The target is the BLUF domain-containing protein from Mucilaginibacter; BLUF domains are light sensors that hold a flavin.

Target sequence: MELFYLIYMSRAARKMRSADLDELMDWCVSRNRSLDVTGMLLFVEERNALNSWGRFVQVLEGPEETVRNLYNSIRKDSRHREVTELFTYTVGRRNFPDWSMGFKRLAREELPPEVANWFDPENFPRAAESGRLNIPLTYLHSFYDLYRTS

The site combines a loop (L111, P112, P113, E114, V115), a second loop (S130 to N134), and helix residues including E110, W118, I135, T138, Y139, S142, F143, D145 and L146. Much of it is greasy, but E110, E114 and D145 add negative charge. Everything said here about structure and binding comes from computational prediction, not from measurement.

The binder is a minibinder, a small designed protein built from helices.

Starting binder sequence: NDIDFYNLSDEGQQELIGEAFADAFKSYMERKKIKKGKKVKYPFHDKNGKLTKKTIKKLKRDLKYAKYYYKKSKKARKYTKLVIKLIKRELKNQ

Predicted structure:
Amino acid sequence: MELFYLIYMSRAARKMRSADLDELMDWCVSRNRSLDVTGMLLFVEERNALNSWGRFVQVLEGPEETVRNLYNSIRKDSRHREVTELFTYTVGRRNFPDWSMGFKRLAREELPPEVANWFDPENFPRAAESGRLNIPLTYLHSFYDLYRTS
Amino acid sequence: NDIDFYNLSDEGQQELIGEAFADAFKSYMERKKIKKGKKVKYPFHDKNGKLTKKTIKKLKRDLKYAKYYYKKSKKARKYTKLVIKLIKRELKNQ
Repeated sequence: MELFYLIYMSRAARKMRSADLDELMDWCVSRNRSLDVTGMLLFVEERNALNSWGRFVQVLEGPEETVRNLYNSIRKDSRHREVTELFTYTVGRRNFPDWSMGFKRLAREELPPEVANWFDPENFPRAAESGRLNIPLTYLHSFYDLYRTS
Repeated sequence: NDIDFYNLSDEGQQELIGEAFADAFKSYMERKKIKKGKKVKYPFHDKNGKLTKKTIKKLKRDLKYAKYYYKKSKKARKYTKLVIKLIKRELKNQ
């Protein structure tokens, strides 16, 4: 079965406390399980930035129509703004098969500077269409590997 | 194993460059946790917070592979340059 994935970045529309992120994660897991979607959600915050509520980076994997419809709903979600599609790709197998939605909260200041720069949408690595190298996916999968249960 | 890398397909080489990124990134994050006094498993560092000899050997090998791949692949050059920078930073901070 052909699978579709989509990666987007957005800016949180308000302050996201731990309880808010827990509720979001629980909702995403339930939604994704019911839709046969898997993926990962990163929340990257800037502890030293004024008026910054953080950024979401999310990958969604599943049937193409399902993922596209879900993304359209996500773009309208009031919890974030400036939703930017970064990359789409067709795959033969899931990259996050164990997670209806994995979640990681990161402090931008604790990341390597070169990696932290990727959380501005214009700097996020995008692979050329012509190759099988998917730099954005390899990047996100590195976070998945860091926190995957053995 | 240097011989195995240079004989791999482009996709195999890309996979190993991705693993090189992951290891350098994990080593960096581990070092920051150790500096903050957080309890972590130390696959890349010894109890004194220094890179293990095994890690140094692997990072030096990964650096050699990344430098080769940087010259070989235009499409991955920006990413491979970042991987090289990460590895060098870890080796410098040993």

Its helix 1 lays F21 against the target's V115, W118 and Y139, F25 against L111, P112, V115 and F143, and Y28 against L111 and P112. From helix 3, Y79 meets the target's W118 and I135, while L82 meets E114 and W118. Binder residues K36 and R89 form salt bridges with the target's E110 and E114. Each mutant below is built from the best design so far, and its replacements are kept only if it is predicted to be better.

The first mutant combines F21→Y, M29→F and L86→F, and the result is a large predicted loss. On helix 1, Y21 keeps the target's V115 and Y139 but gives up W118, and F29 trades L111 for P112, F143 and L146. On helix 3, F86 keeps P112 and adds E114. Nearby, the binder's F25 loses L111 and V115. Contacts are reshuffled more than removed, so they don't explain the size of the loss.

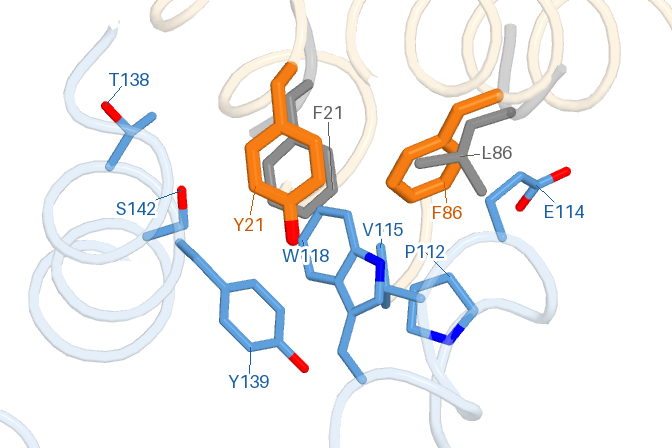
Close-up of F21→Y and L86→F, with the old side chains gray, the new ones orange, and target residues including V115, W118 and Y139 blue. These views use one predicted model apiece and draw its polar contacts as dashes; the text counts only contacts that most of the models share.

Next come Y28→N and K36→P on helix 1 with L82→R on helix 3: again a large predicted loss. Before the change, Y28 lies on the target's L111 and P112, K36 pairs with E110, and L82 covers E114 and W118. The mutant yields no reliable placement, so its new contacts can't be read. One plausible factor is that polar or charged side chains replace greasy ones at 28 and 82.

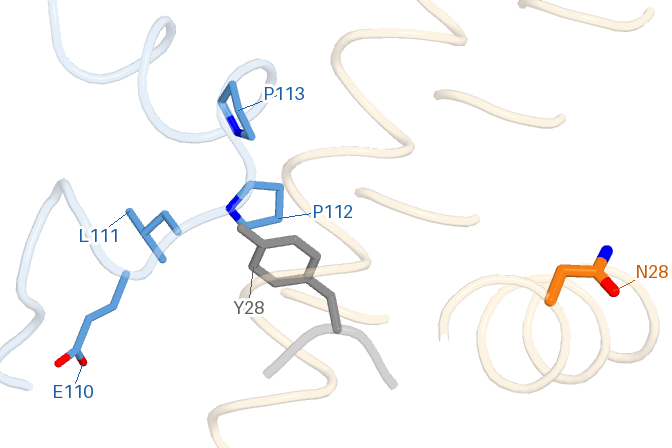
Y28→N laid onto the earlier design's pose, near the target's E110, L111, P112 and P113.

A single replacement, E11→Y on helix 1, leaves the prediction essentially unchanged. E11 only grazes the target's R132, whereas Y11 rests firmly against it; meanwhile, the binder's F25 loses V115. The new contact may simply be offset by the lost one.

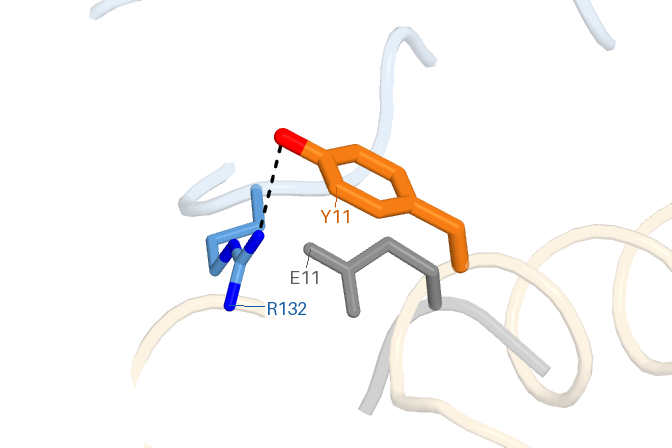
Close-up of E11→Y beside the target's R132.

Y79→F, on helix 3, is also tested alone, and it brings a predicted gain. The ring keeps the target's W118 and I135 and now reaches L133, while the binder's R89 also touches P113. F differs from Y only by lacking the hydroxyl, so the likely reason is that a polar group is of little use in this greasy spot. F79 is carried forward.

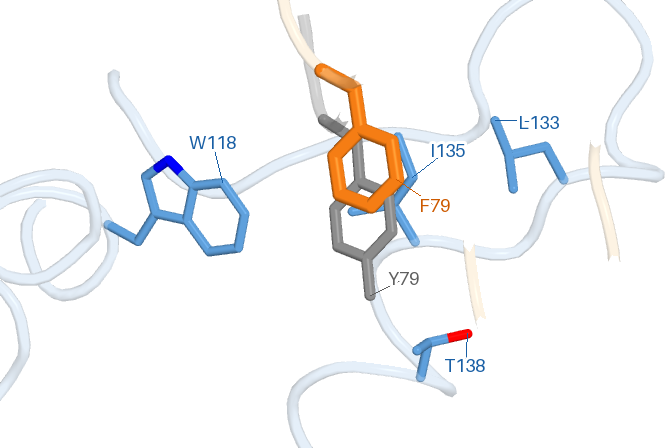
Close-up of Y79→F among the target's W118, L133, I135 and T138.

With G18→E on helix 1, the prediction stays level. G18 has only slight contact with the target's L133 and T138. E18 lies against L133, and its side chain hydrogen-bonds to the backbone of N134. That looks like an improvement, yet the ranking doesn't register one, and the contacts don't say why.

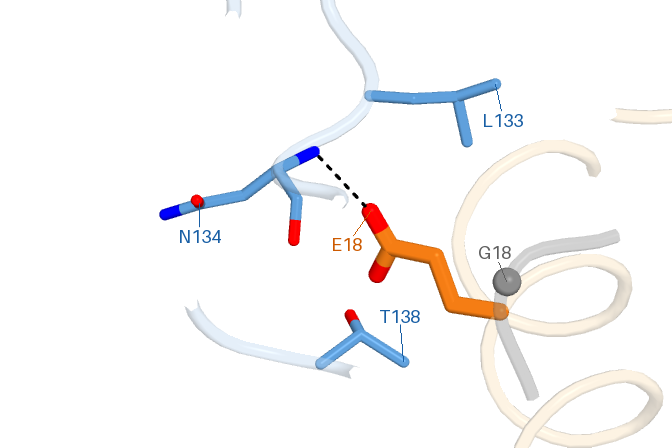
Close-up of G18→E near the target's L133, N134 and T138.

A22→I, Y69→V and F79→G together give a large predicted loss. I22, on helix 1, settles on the target's S142, and position 69, on helix 2, has no steady target contact either way. At 79, the side-chain contacts with W118, L133 and I135 disappear, leaving a hydrogen bond from the binder's backbone to Y139. K85 gains a salt bridge with E114, but F25 loses S142 and M29 loses L146. The missing greasy side chain at 79 is a reasonable suspect, though not an isolated one.

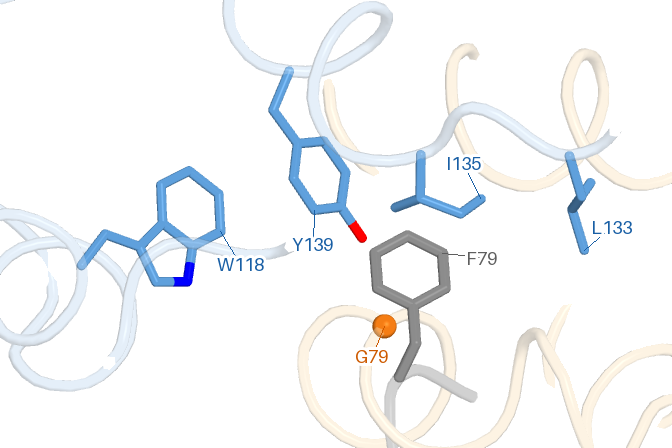
Close-up of F79→G by the target's W118, L133, I135 and Y139.

The mutant with F21→V, K36→H and F79→W also suffers a large predicted loss. V21 leaves the target's V115, W118 and Y139 for I135 and T138. H36 has no steady partner, so the salt bridge with E110 is gone. W79 holds I135 and finds P125, but loses W118 and L133, and M29 drops L111. Losing both greasy contact and a charge pair probably hurts; the shares can't be separated.

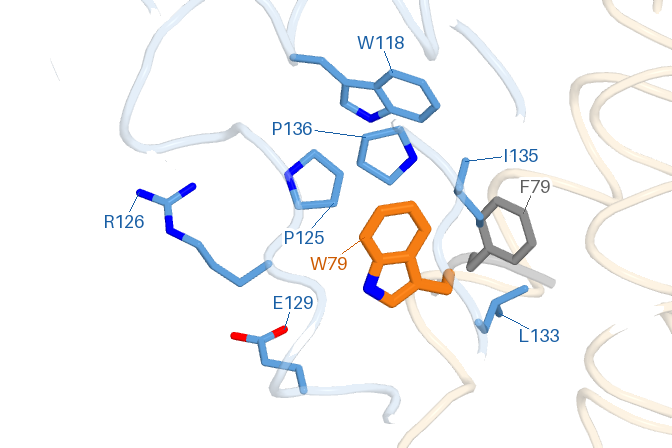
Close-up of F79→W, with target residues including W118, P125, L133 and I135.

G18→E returns, now with K33→M on helix 1 and S73→N in a loop, and this mutant shows a predicted gain. E18 touches the target's L133 and T138, and its side chain hydrogen-bonds to the backbone of N134. M33 lies on Y147, where K33 had only grazed L146 and S150, and N73 comes just within reach of G131. I17 gains L133 and K85 gains a salt bridge with E114, while F25, L86 and R89 each give up a contact. Since G18→E alone changed nothing, the gain seems to need at least one of its companions, but which one is unknown. All three replacements are carried forward.

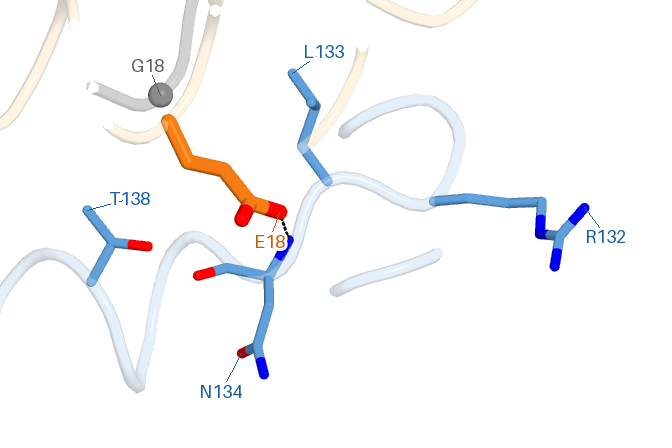
Close-up of G18→E near the target's R132, L133, N134 and T138.

E18→Q, Y28→R and K85→R bring a large predicted loss. They alter the side chain bonded to the target's N134 backbone, the ring on L111 and P112, and the lysine paired with E114. No trustworthy pose emerges, so there are no new contacts to compare. K85→R keeps its positive charge, so charge loss there can't be the reason; putting a charge in place of the Y28 ring is one possibility.

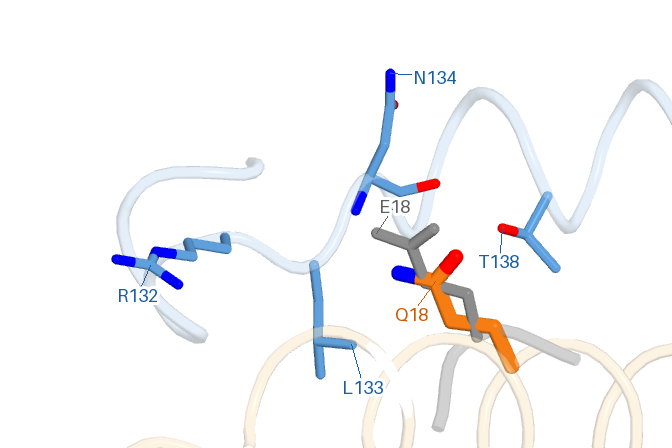
Close-up of E18→Q near the target's R132, L133, N134 and T138.

With E18→T, F21→L and F79→W, there is another large predicted loss. T18 keeps the target's T138 but loses L133 and the hydrogen bond to N134. L21 gives up W118 and Y139 for faint contact with I135 and T138, and W79 retains only I135. The interface thins at all three positions, which plausibly accounts for the result without singling out one of them.

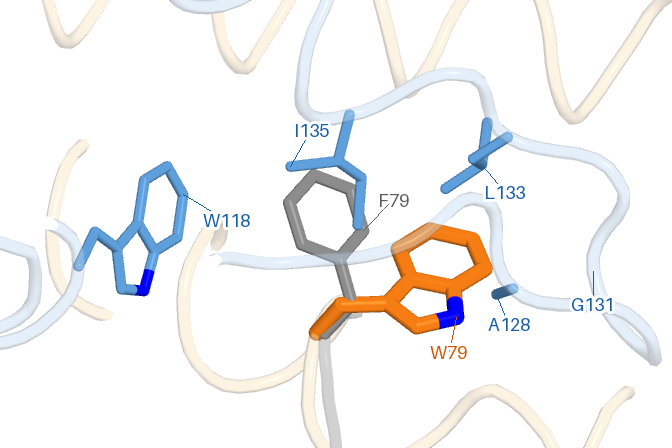
Close-up of F79→W, with target residues including W118, L133 and I135.

E18→D, F21→N and L82→G likewise cause a large predicted loss. D18 only grazes the target's L133 and T138, without the bond to N134. N21 keeps Y139 and gains T138 but loses W118, and G82 is left with a trace of E114. The whole binder shifts, and I17 and M29 lose L133 and L111. Removing greasy surface at 21 and 82 together may loosen its seat.

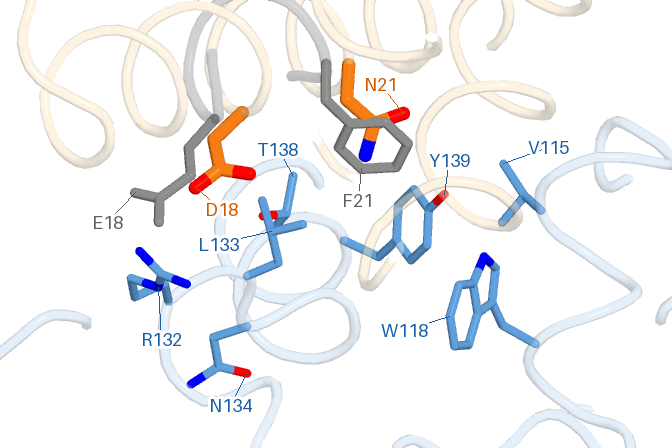
Close-up of F21→N and E18→D, with target residues including W118, L133, N134 and Y139.

F79→I, made alone, produces no real predicted change. I79 keeps the target's W118 and I135 and exchanges L133 for P125. Around it, the binder's F21 adds I135, F25 adds V115 and L86 adds E114. This suggests that position 79 needs a greasy side chain more than an aromatic one.

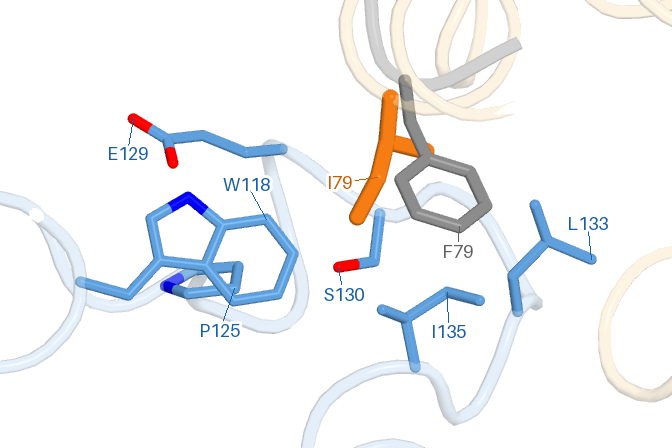
Close-up of F79→I, with target residues including W118, P125, L133 and I135.

I17→Y, F21→L and Y28→S, all on helix 1, add up to a plain predicted loss. Y17 keeps the target's L133 and adds G131. L21 swaps W118 and Y139 for L133 and T138, and S28 hardly reaches P112. F25 and M29 pick up new neighbors, but Q14 loses L133, and E18 loses T138 and its bond to N134. The small, polar S28 probably covers the loop less well than Y28, though the other replacements may matter as much.

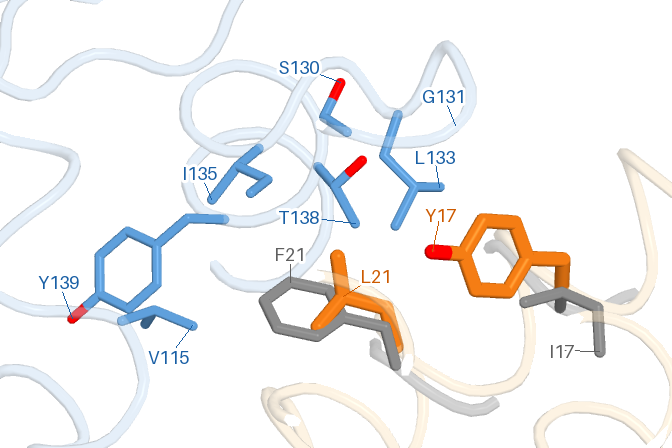
Close-up of F21→L and I17→Y, with target residues including G131, L133, T138 and Y139.

K85→H on helix 3, tested by itself, makes no appreciable predicted difference. K85 lies against the target's E114 and forms a salt bridge with it; H85 stays against E114 and hydrogen-bonds to it. A polar partner for the acid is retained, which may be why little changes.

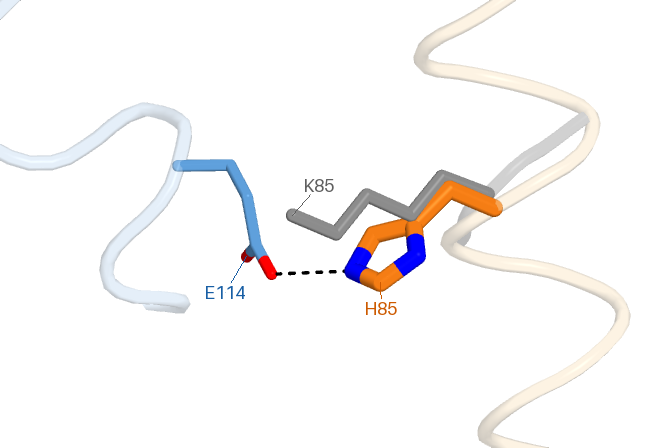
Close-up of K85→H beside the target's E114.

I17→Q, A76→M and L82→I together also leave the prediction about where it was. Q17 loses the target's L133, but M76, from a loop, now covers it. I82 keeps E114 and gives up V115 and W118. F25 gains V115, L86 gains P112, and the side chain of Y28 hydrogen-bonds to the backbone of L111, while E18 loses T138 and K85 its salt bridge. Gains and losses may roughly cancel.

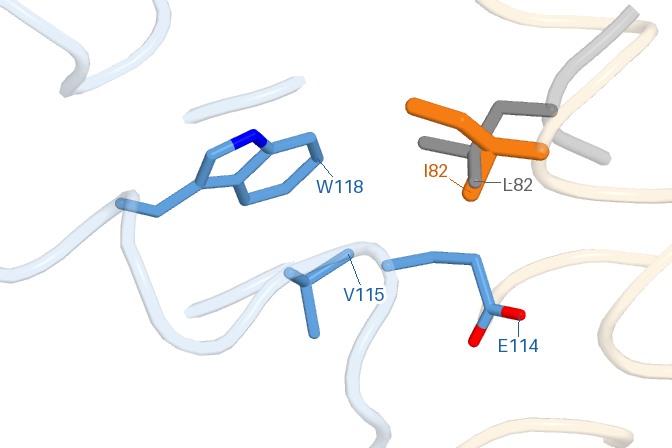
Close-up of L82→I near the target's E114, V115 and W118.

Y28→L, M29→F and L82→K give a large predicted loss. They replace the ring on the target's L111 and P112, the methionine on L111 and L146, and the leucine on E114, V115 and W118. The model finds no dependable pose. A charge at 82, beside W118 and V115, is a likely burden even with E114 close by, but the three effects can't be untangled.

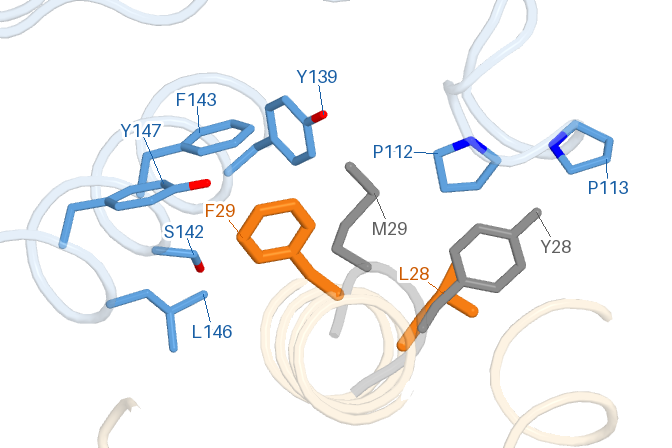
Close-up of M29→F and Y28→L, with target residues including P112, F143 and L146.

The overall best is therefore the mutant that added G18→E, K33→M and S73→N to Y79→F. It is predicted to be better than the starting design.

Best binder sequence: NDIDFYNLSDEGQQELIEEAFADAFKSYMERKMIKKGKKVKYPFHDKNGKLTKKTIKKLKRDLKYAKYYYKKNKKARKFTKLVIKLIKRELKNQ

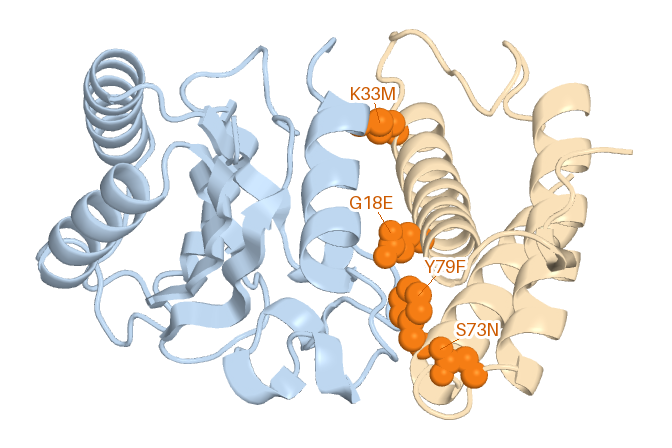
The whole complex, target pale blue and binder pale orange, with side chains that differ from the start shown as orange spheres.

What does this target want from a binder? The predictions favor a greasy face with charges at its edges. Position 79 carries the clearest lesson: F is favored over Y, I does about as well as F, and G and W appear only in mutants that lose. Position 21 sits by W118 and Y139, and F is the safest choice; Y, V, L and N all fall in losing mutants, though never alone. At 28, the aromatic Y suits L111 and P112, while N, R, S and L all accompany losses. Position 82 favors a greasy L or I, and R, K and G are best avoided. F25 and M29 extend this greasy contact toward F143 and L146, and M29→F occurs only in losing mutants.

Around that face, positive side chains suit the target's acids: K36 for E110, K26 for D145, and K85 and R89 for E114, with H also tolerated at 85. E18 can bond to the backbone of N134, but that contact alone brought no predicted gain. Most of the losses came from combined replacements, so these preferences are leads to test one at a time, not settled rules.